Researcher: The target is a BON domain-containing protein from Pirellulaceae: MTDGKNQNGSQETLHAKVERIVHKFGFDNVCVSSIKAGHVEMTGTVSNINDRALIVAIARTTPGVQQFSIEIKIEND

The starting nanobody is: QVQLQESGGGLVQPGGSLRLSCAASGLTYSILLMSWYRQAPGKERELVATTTGDGSFTQYADSVKGRFTISRDNAKNTVSLQMNSLKPEDTAVYYCNLDLDRGYGVAEYWGQGTQVTVSS

Predicted starting complex, target first:
């Protein structure tokens, strides 16, 4: 059986949604996990401070994120 | 010590305009993100507009696209929200929000809010 269970039971978890959006913007070296309900942690690396700012923007613009923690290093840092 | 003070709220007729302003003081870290949120009575607080400190990314809630414009004056540490074509459903308390860069982490700060009332 494939992973085809969807719809009523297919609401994407908050951390998975945030991670998908982050990866869609090209930040494939950023991982997102759940700390608790409404609270995600984002870790990994990006190339510059502006990329880290965009990751914060993604967290702020994703419905359901009430709080987040960021541990993201700049690669050339 | 970081303080955010909103201004520019008020009562306006449908179709009117207001410009909100948020002045930041006491900043000790670089600004990552500047945002406006709003909360209408009986509703959850919602993001209205956000922009990165350098302006390279800006996003608006669907309900305000084409009507609201977020802007920054980094020399004065001020963020503004130009609100045009106002509708009764825009009635809310509007809050300024900053995310500051603490190296690996982020510090978040909120203003006190300014009331916007759109009524005929």
């Amino acid at each position: 059986m494939t992973d085809g269970k969807n719809q009523n039971g297919s609401q994407e978890t908050l951390h998975a949604k945030v991670e998908r959006i982050v990866h869609k913007f090209g930040f494939d070296n950023v991982c997102v996990s759940s700390i608790k309900a409404g609270h995600v942690e984002m870790t990994g690396t990006v190339s510059n401070i502006n990329d880290r700012a965009l990751i914060v923007a993604i967290a702020r613009t994703t419905p359901g994120v009430q709080q987040f923690s960021i541990e993201i290093k700049i690669e050339n840092d | 010590q970081v303080q955010l003070q909103e201004s520019g709220g008020g009562l306006v007729q449908p179709g009117g305009s207001l410009r909100l302003s948020c002045a930041a003081s006491g900043l000790t870290y670089s600004i990552l993100l500047m945002s406006w949120y709003r909360q209408a009575p009986g509703k959850e607080r919602e993001l209205v507009a956000t922009t990165t400190g350098d302006g390279s990314f800006t996003q608006y809630a669907d309900s305000v696209k084409g009507r609201f414009t977020i802007s920054r004056d980094n020399a004065k540490n001020t963020v503004s929200l130009q609100m045009n074509s106002l509708k009764p459903e825009d009635t809310a308390v509007y809050y300024c929000n900053l995310d500051l860069d603490r190296g690996y982490g982020v510090a978040e700060y909120w203003g006190q809010g300014t009331q916007v009332t759109v009524s005929s």

Which site are we looking at?

Modeller: On the target, it spans helical Phe25, Ile49, Asn50, Arg52, Ala53, Leu54, Val56, Ala57, Arg60 and Thr61, plus strand residues Phe68 and Ile70 to Lys73. Numbering is sequential along each chain, not by an antibody scheme. All structures and binding effects here are computed estimates, untested by experiment. Each mutant is compared with the template, the best design so far.

Researcher: What happens with the binder swaps L32F in CDR1 and T50A in CDR2?

Modeller: The pair is computed to be unfavorable. Neither the start nor the mutant can be placed reliably on the target, so contacts offer no explanation.

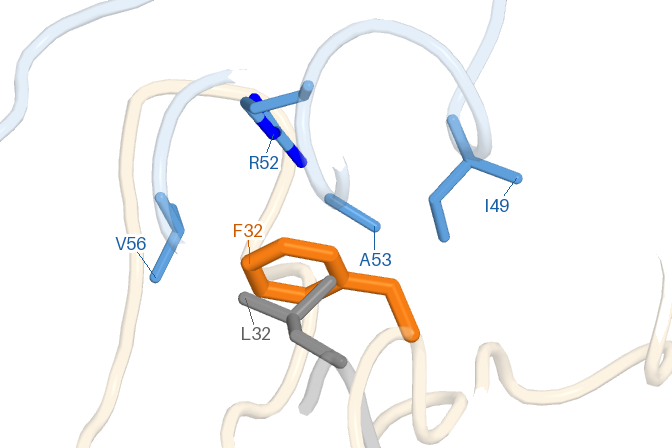
L32F near target Ile49, Arg52, Ala53 and Val56, with the old side chain gray, the new one orange and target residues blue. These views use one predicted model apiece and draw its polar contacts as dashes; the description keeps to bonds found in a majority of the models.

Researcher: And F57I, in CDR2?

Modeller: This mutant is less likely to bind, by the model. An aromatic ring gives way to a smaller, branched side chain, and the binding position remains uncertain.

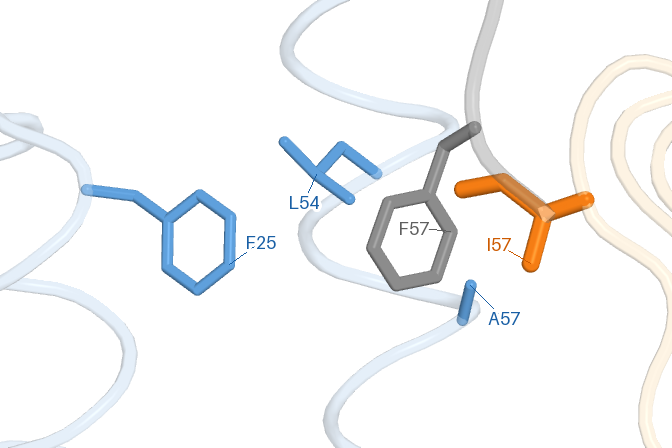
F57I with target Phe25, Leu54 and Ala57.

Researcher: What about L32R, F57L and V106I, one in each CDR?

Modeller: Together they are computed to be unfavorable. With no dependable pose, the cause is unclear, and the start remains the template.

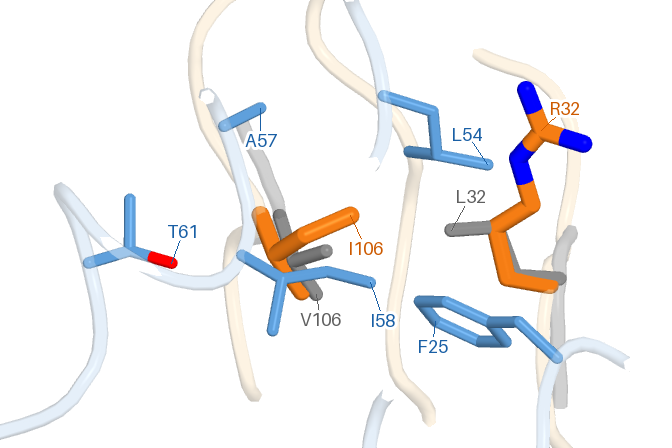
L32R and V106I near target Phe25, Leu54, Ala57, Ile58 and Thr61, with the old binder overlaid on the new pose.

Researcher: How do D54N in CDR2 and G103Y in CDR3 fare?

Modeller: The mutant is more likely to bind, by the model, and becomes the template. A well-defined pose appears, with binder Asn54 hydrogen-bonding to target Asn50, while Tyr103 makes no lasting contact. The neutral amide may suit that spot, or replacing glycine may stiffen CDR3, but neither swap is isolated.

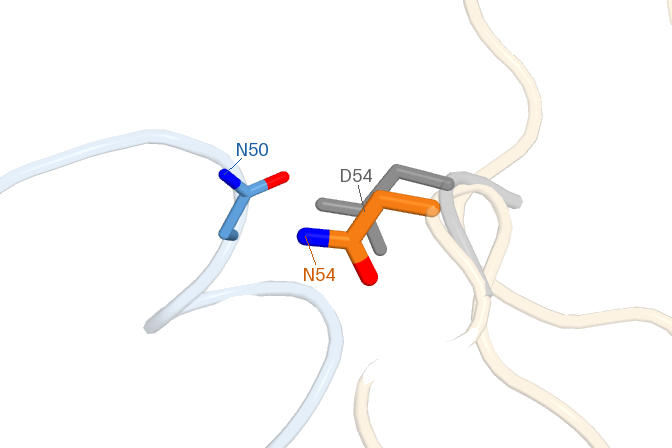
D54N with target Asn50.

Researcher: What do L32S, T50K and T52I do across CDR1 and CDR2?

Modeller: They are computed to be strongly unfavorable. In the template, binder Leu32 rests against target Ile49 and Ala53, Thr52 meets Ala53, and Thr50 grazes Thr61. The mutant has no reliable pose. Serine gives up hydrophobic surface and the other swaps add bulk, so any could contribute.

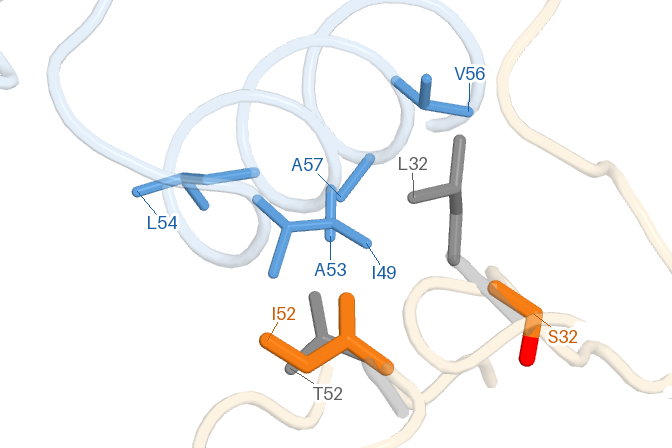
T52I and L32S overlaid on the earlier pose, near target Ile49, Ala53, Leu54, Val56 and Ala57.

Researcher: And F57L alone?

Modeller: By the model, it makes the nanobody less likely to bind. Binder Phe57 lies against target Leu54 and Ala57, and with leucine the pose becomes uncertain. Since isoleucine also does worse, the broad ring probably covers this patch in a way those aliphatic side chains cannot.

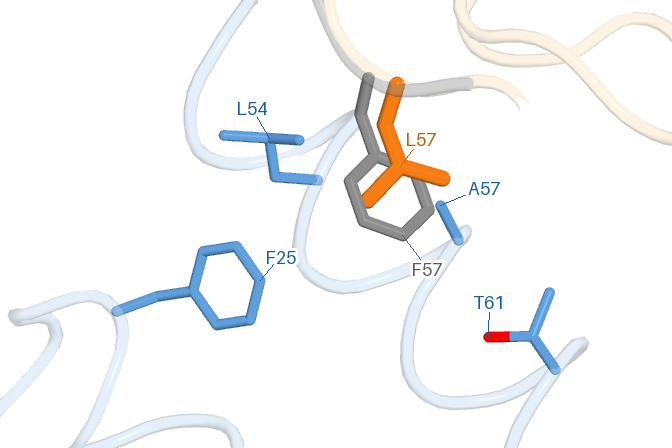
F57L with target Phe25, Leu54, Ala57 and Thr61.

Researcher: What about D101Y, Y104W and G105L in CDR3?

Modeller: This mutant is much less likely to bind, by the model. In the template, binder Asp101 touches target Ile49 and forms a salt bridge with Arg52. Tyr104 leans on Lys73, its backbone hydrogen-bonding to Arg52 and to the backbone of Ile72, while Gly105 skims Arg52 and Ile70. The mutant cannot be placed reliably, perhaps through lost charge pairing, crowding or both.

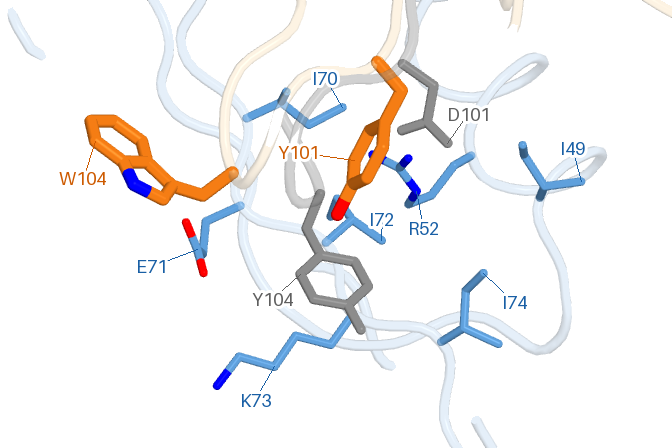
Y104W and D101Y overlaid on the earlier pose, near target Ile49, Arg52 and Ile70 to Ile74.

Researcher: How does L33V in CDR1 fare?

Modeller: It is computed to be strongly favorable and is carried into the template. Binder Leu33 contacts target Val56, Ala57 and Arg60, whereas valine keeps Val56 and Ala57 but drops Arg60. Binder Thr50 also settles against target Thr61. The shorter side chain may let the helix sit more snugly.

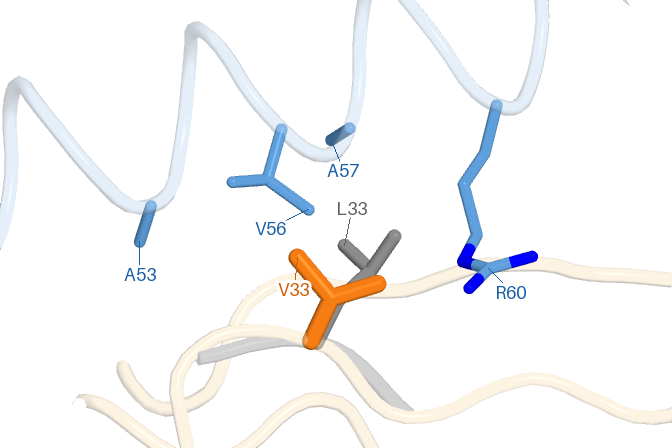
L33V with target Ala53, Val56, Ala57 and Arg60.

Researcher: And D99P, in CDR3?

Modeller: The model makes that mutant far less likely to bind. Binder Asp99 sits against target Val56 and forms a salt bridge with Arg60, and proline leaves no trustworthy pose. It removes the charge and restricts the backbone, and either could matter.

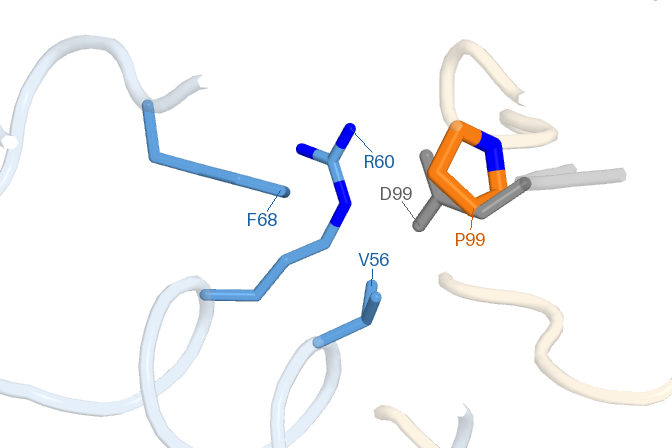
D99P overlaid on the earlier pose, near target Val56, Arg60 and Phe68.

Researcher: What follows from N97K and Y104R, also in CDR3?

Modeller: The pair is computed to be about neutral, so the template stays. Binder Arg104 keeps the backbone bond to target Ile72 and gains a salt bridge with Glu71, but lies near positive Lys73, and binder Val106 picks up target Phe68. Lys97 puts a like charge beside target Arg60, which the asparagine only brushes, and binder Tyr37 loses its hydrogen bond to that arginine. Gains and losses may cancel.

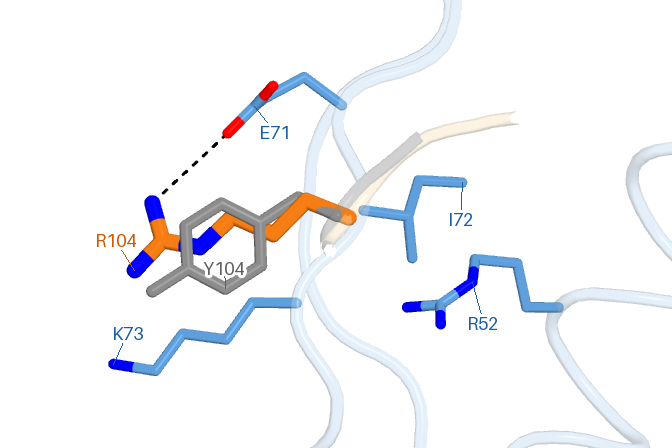
Y104R with target Arg52, Glu71, Ile72 and Lys73.

Researcher: What about L32H and S35Y in CDR1, with N97D?

Modeller: The combination is computed to be very unfavorable, and the pose becomes uncertain. Polar histidine replaces the leucine facing target Ile49 and Ala53. Binder Ser35 and Asn97 both lie at the fringe of target Arg60, where an acid could pair but tyrosine might crowd. The effects cannot be separated.

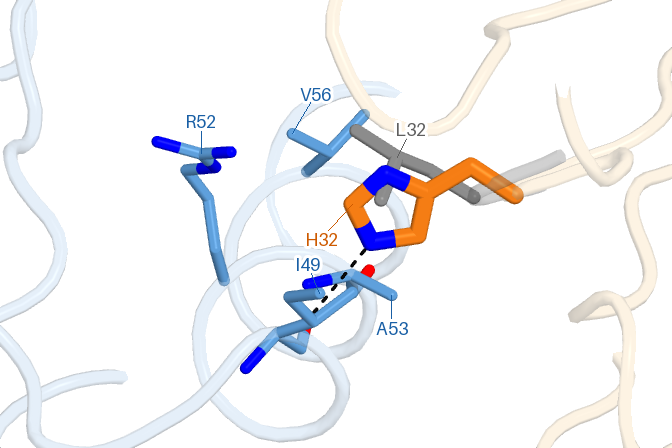
L32H with target Ile49, Arg52, Ala53 and Val56.

Researcher: And D101S, Y104L and E108L in CDR3?

Modeller: By the model, this mutant is far less likely to bind. Binder Ser101 still touches target Ile49 but offers Arg52 a hydrogen bond in place of a salt bridge. Leu108 hardly reaches Arg60, with which the glutamate pairs. Leu104 keeps the Ile72 backbone bond and the Lys73 contact but loses Glu71. The missing charges are a plausible cause, though not an isolated one.

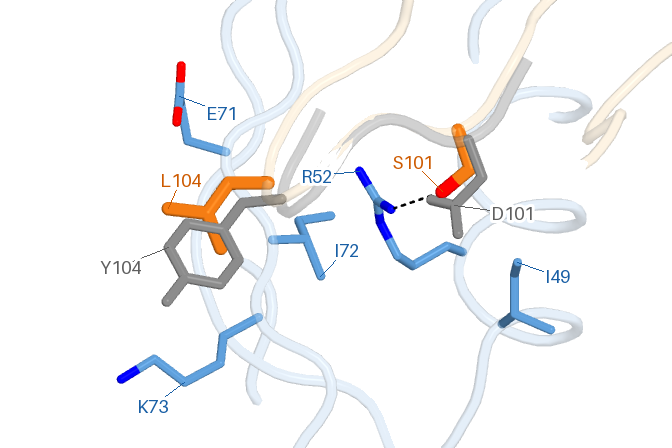
Y104L and D101S with target Ile49, Arg52, Glu71, Ile72 and Lys73.

Researcher: What does E108D do by itself?

Modeller: It is computed to be unfavorable. The salt bridge to target Arg60 survives and binder Asn97 gains a hydrogen bond there, but binder Tyr104 loses contact with target Glu71. The shorter acid may shift the loop to reach its partner, suggesting that length matters as well as charge.

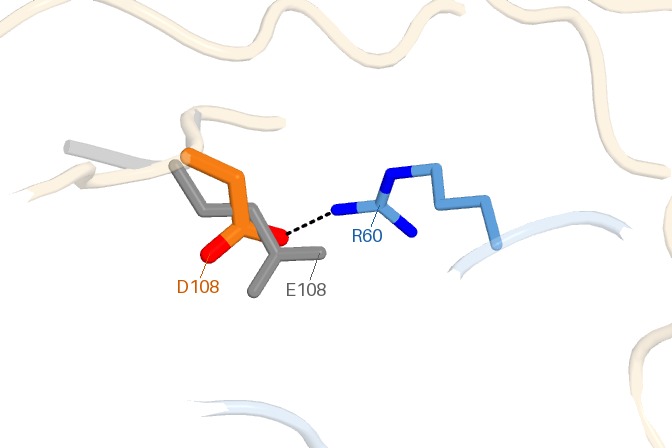
E108D with target Arg60.

Researcher: And T52M, in CDR2?

Modeller: That mutant is less likely to bind, by the model. Methionine adds target Asn50 and Leu54 to threonine's Ala53 contact, and binder Asn97 gains a hydrogen bond to target Arg60. However, binder Phe57 loses its contact with target Phe25, so the added bulk may disturb neighboring packing.

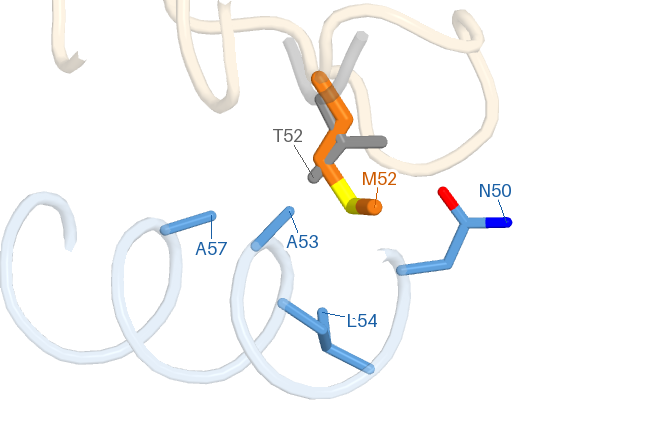
T52M with target Asn50, Ala53, Leu54 and Ala57.

Researcher: How about S30P in CDR1, with G53S and T58I in CDR2?

Modeller: The set is computed to be favorable, and all three enter the template. Binder Pro30 nestles against target Ile49, which serine only grazes, and binder Tyr37 gains packing against target Arg60. Positions 53 and 58 of the binder have no consistent contact before or after. Proline's nonpolar ring suits isoleucine, but the other swaps could help by shaping CDR2.

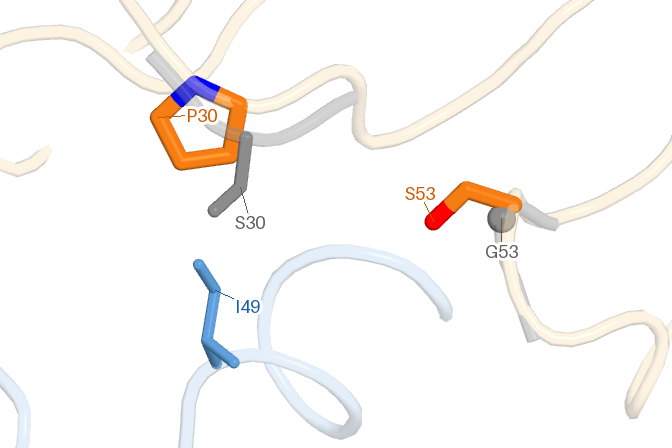
S30P and G53S with target Ile49.

Researcher: What happens with T52F and Q59N in CDR2?

Modeller: They make the nanobody much less likely to bind, by the model. Binder Thr52 meets target Ala53 and Gln59 meets Thr61 in the template, but the mutant lacks a reliable pose. Crowding at 52 would fit the methionine and isoleucine mutants, although the shorter Asn59 may also cost contact.

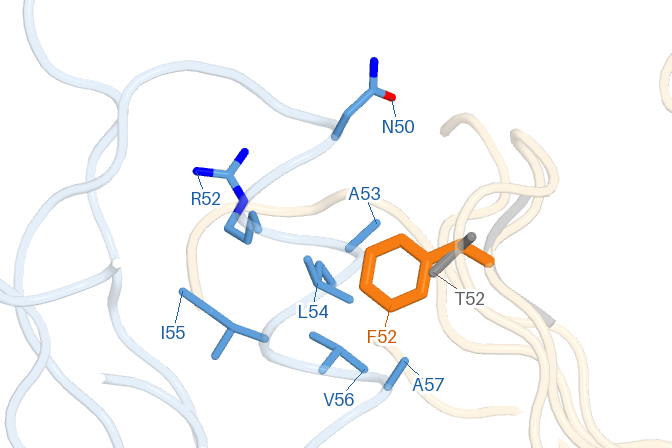
T52F overlaid on the earlier pose, near target Asn50 and Arg52 to Ala57.

Researcher: And T50A in CDR2 with D99Y in CDR3?

Modeller: This pair is computed to be strongly unfavorable. Binder Ala50 keeps only a faint touch on target Thr61. Tyr99 spreads over Val56, Arg60 and Phe68, but trades the Arg60 salt bridge for a hydrogen bond. Alongside D99P, that suggests the acid matters, though T50A may share the cost.

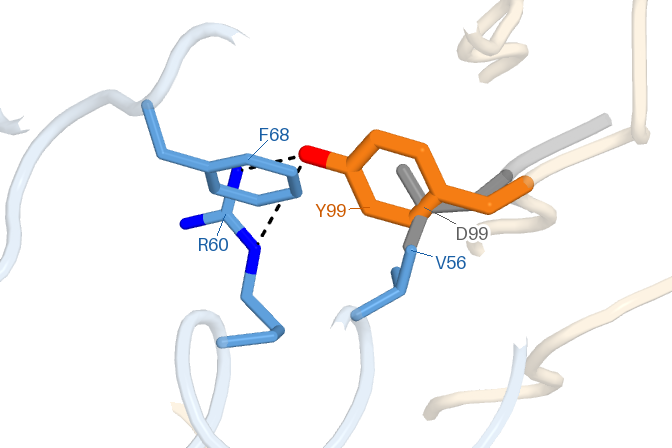
D99Y with target Val56, Arg60 and Phe68.

Researcher: What about P30R, in CDR1?

Modeller: The mutant is about as likely to bind as the template, by the model, and is not adopted. Arginine also lies against target Ile49, perhaps using its nonpolar stem, so proline's ring seems dispensable.

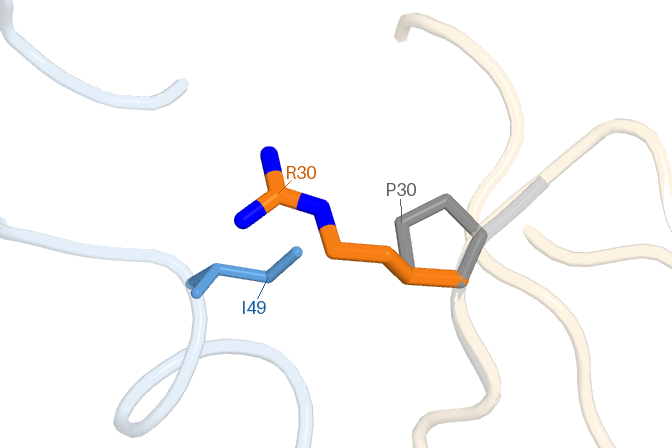
P30R with target Ile49.

Researcher: Which design comes out best overall?

Modeller: The one carrying S30P, L33V, G53S, D54N, T58I and G103Y. It has a well-defined predicted interface and is much more likely to bind than the start, by the model.

Its sequence is: QVQLQESGGGLVQPGGSLRLSCAASGLTYPILVMSWYRQAPGKERELVATTTSNGSFIQYADSVKGRFTISRDNAKNTVSLQMNSLKPEDTAVYYCNLDLDRYYGVAEYWGQGTQVTVSS

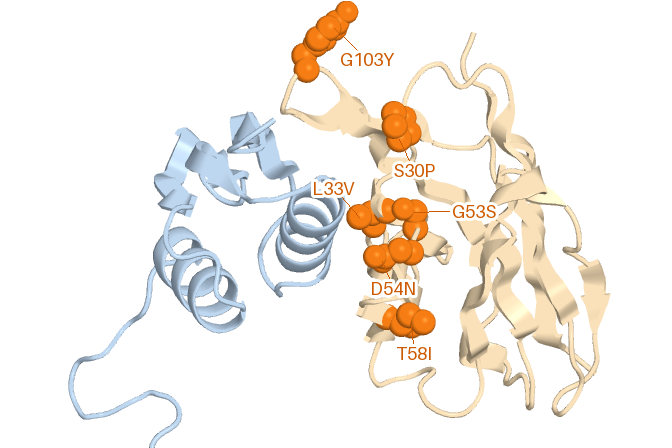
The whole final complex, with the target pale blue, the binder pale orange and side chains that differ from the start as orange spheres.

Researcher: So what does this target want from a binder?

Modeller: The predictions favor a close, largely hydrophobic fit along the helical face. Binder Pro30 and Leu32 cover target Ile49, while Leu32, compact Val33 and small Thr52 surround Ala53, with Val33 also meeting Val56 and Ala57. Aromatic Phe57 spans target Phe25, Leu54, Ala57 and Thr61, and binder Leu47, Thr50 and Gln59 also meet Thr61.

They also favor acids facing the target's arginines: binder Asp101 for Arg52, and Asp99 and the longer Glu108 for Arg60, supported by a hydrogen bond from framework Tyr37. Along the target strand, binder Val106 contacts Ile70, and Tyr104 bonds backbone to backbone with Ile72, a link that other side chains can keep.

Binder position 30 appears tolerant. The changes to avoid, going by the predictions, are extra bulk at 33 or 52, losing the ring at 57, and removing those acids or shortening Glu108. Added contacts alone do not make a mutant more likely to bind in the model.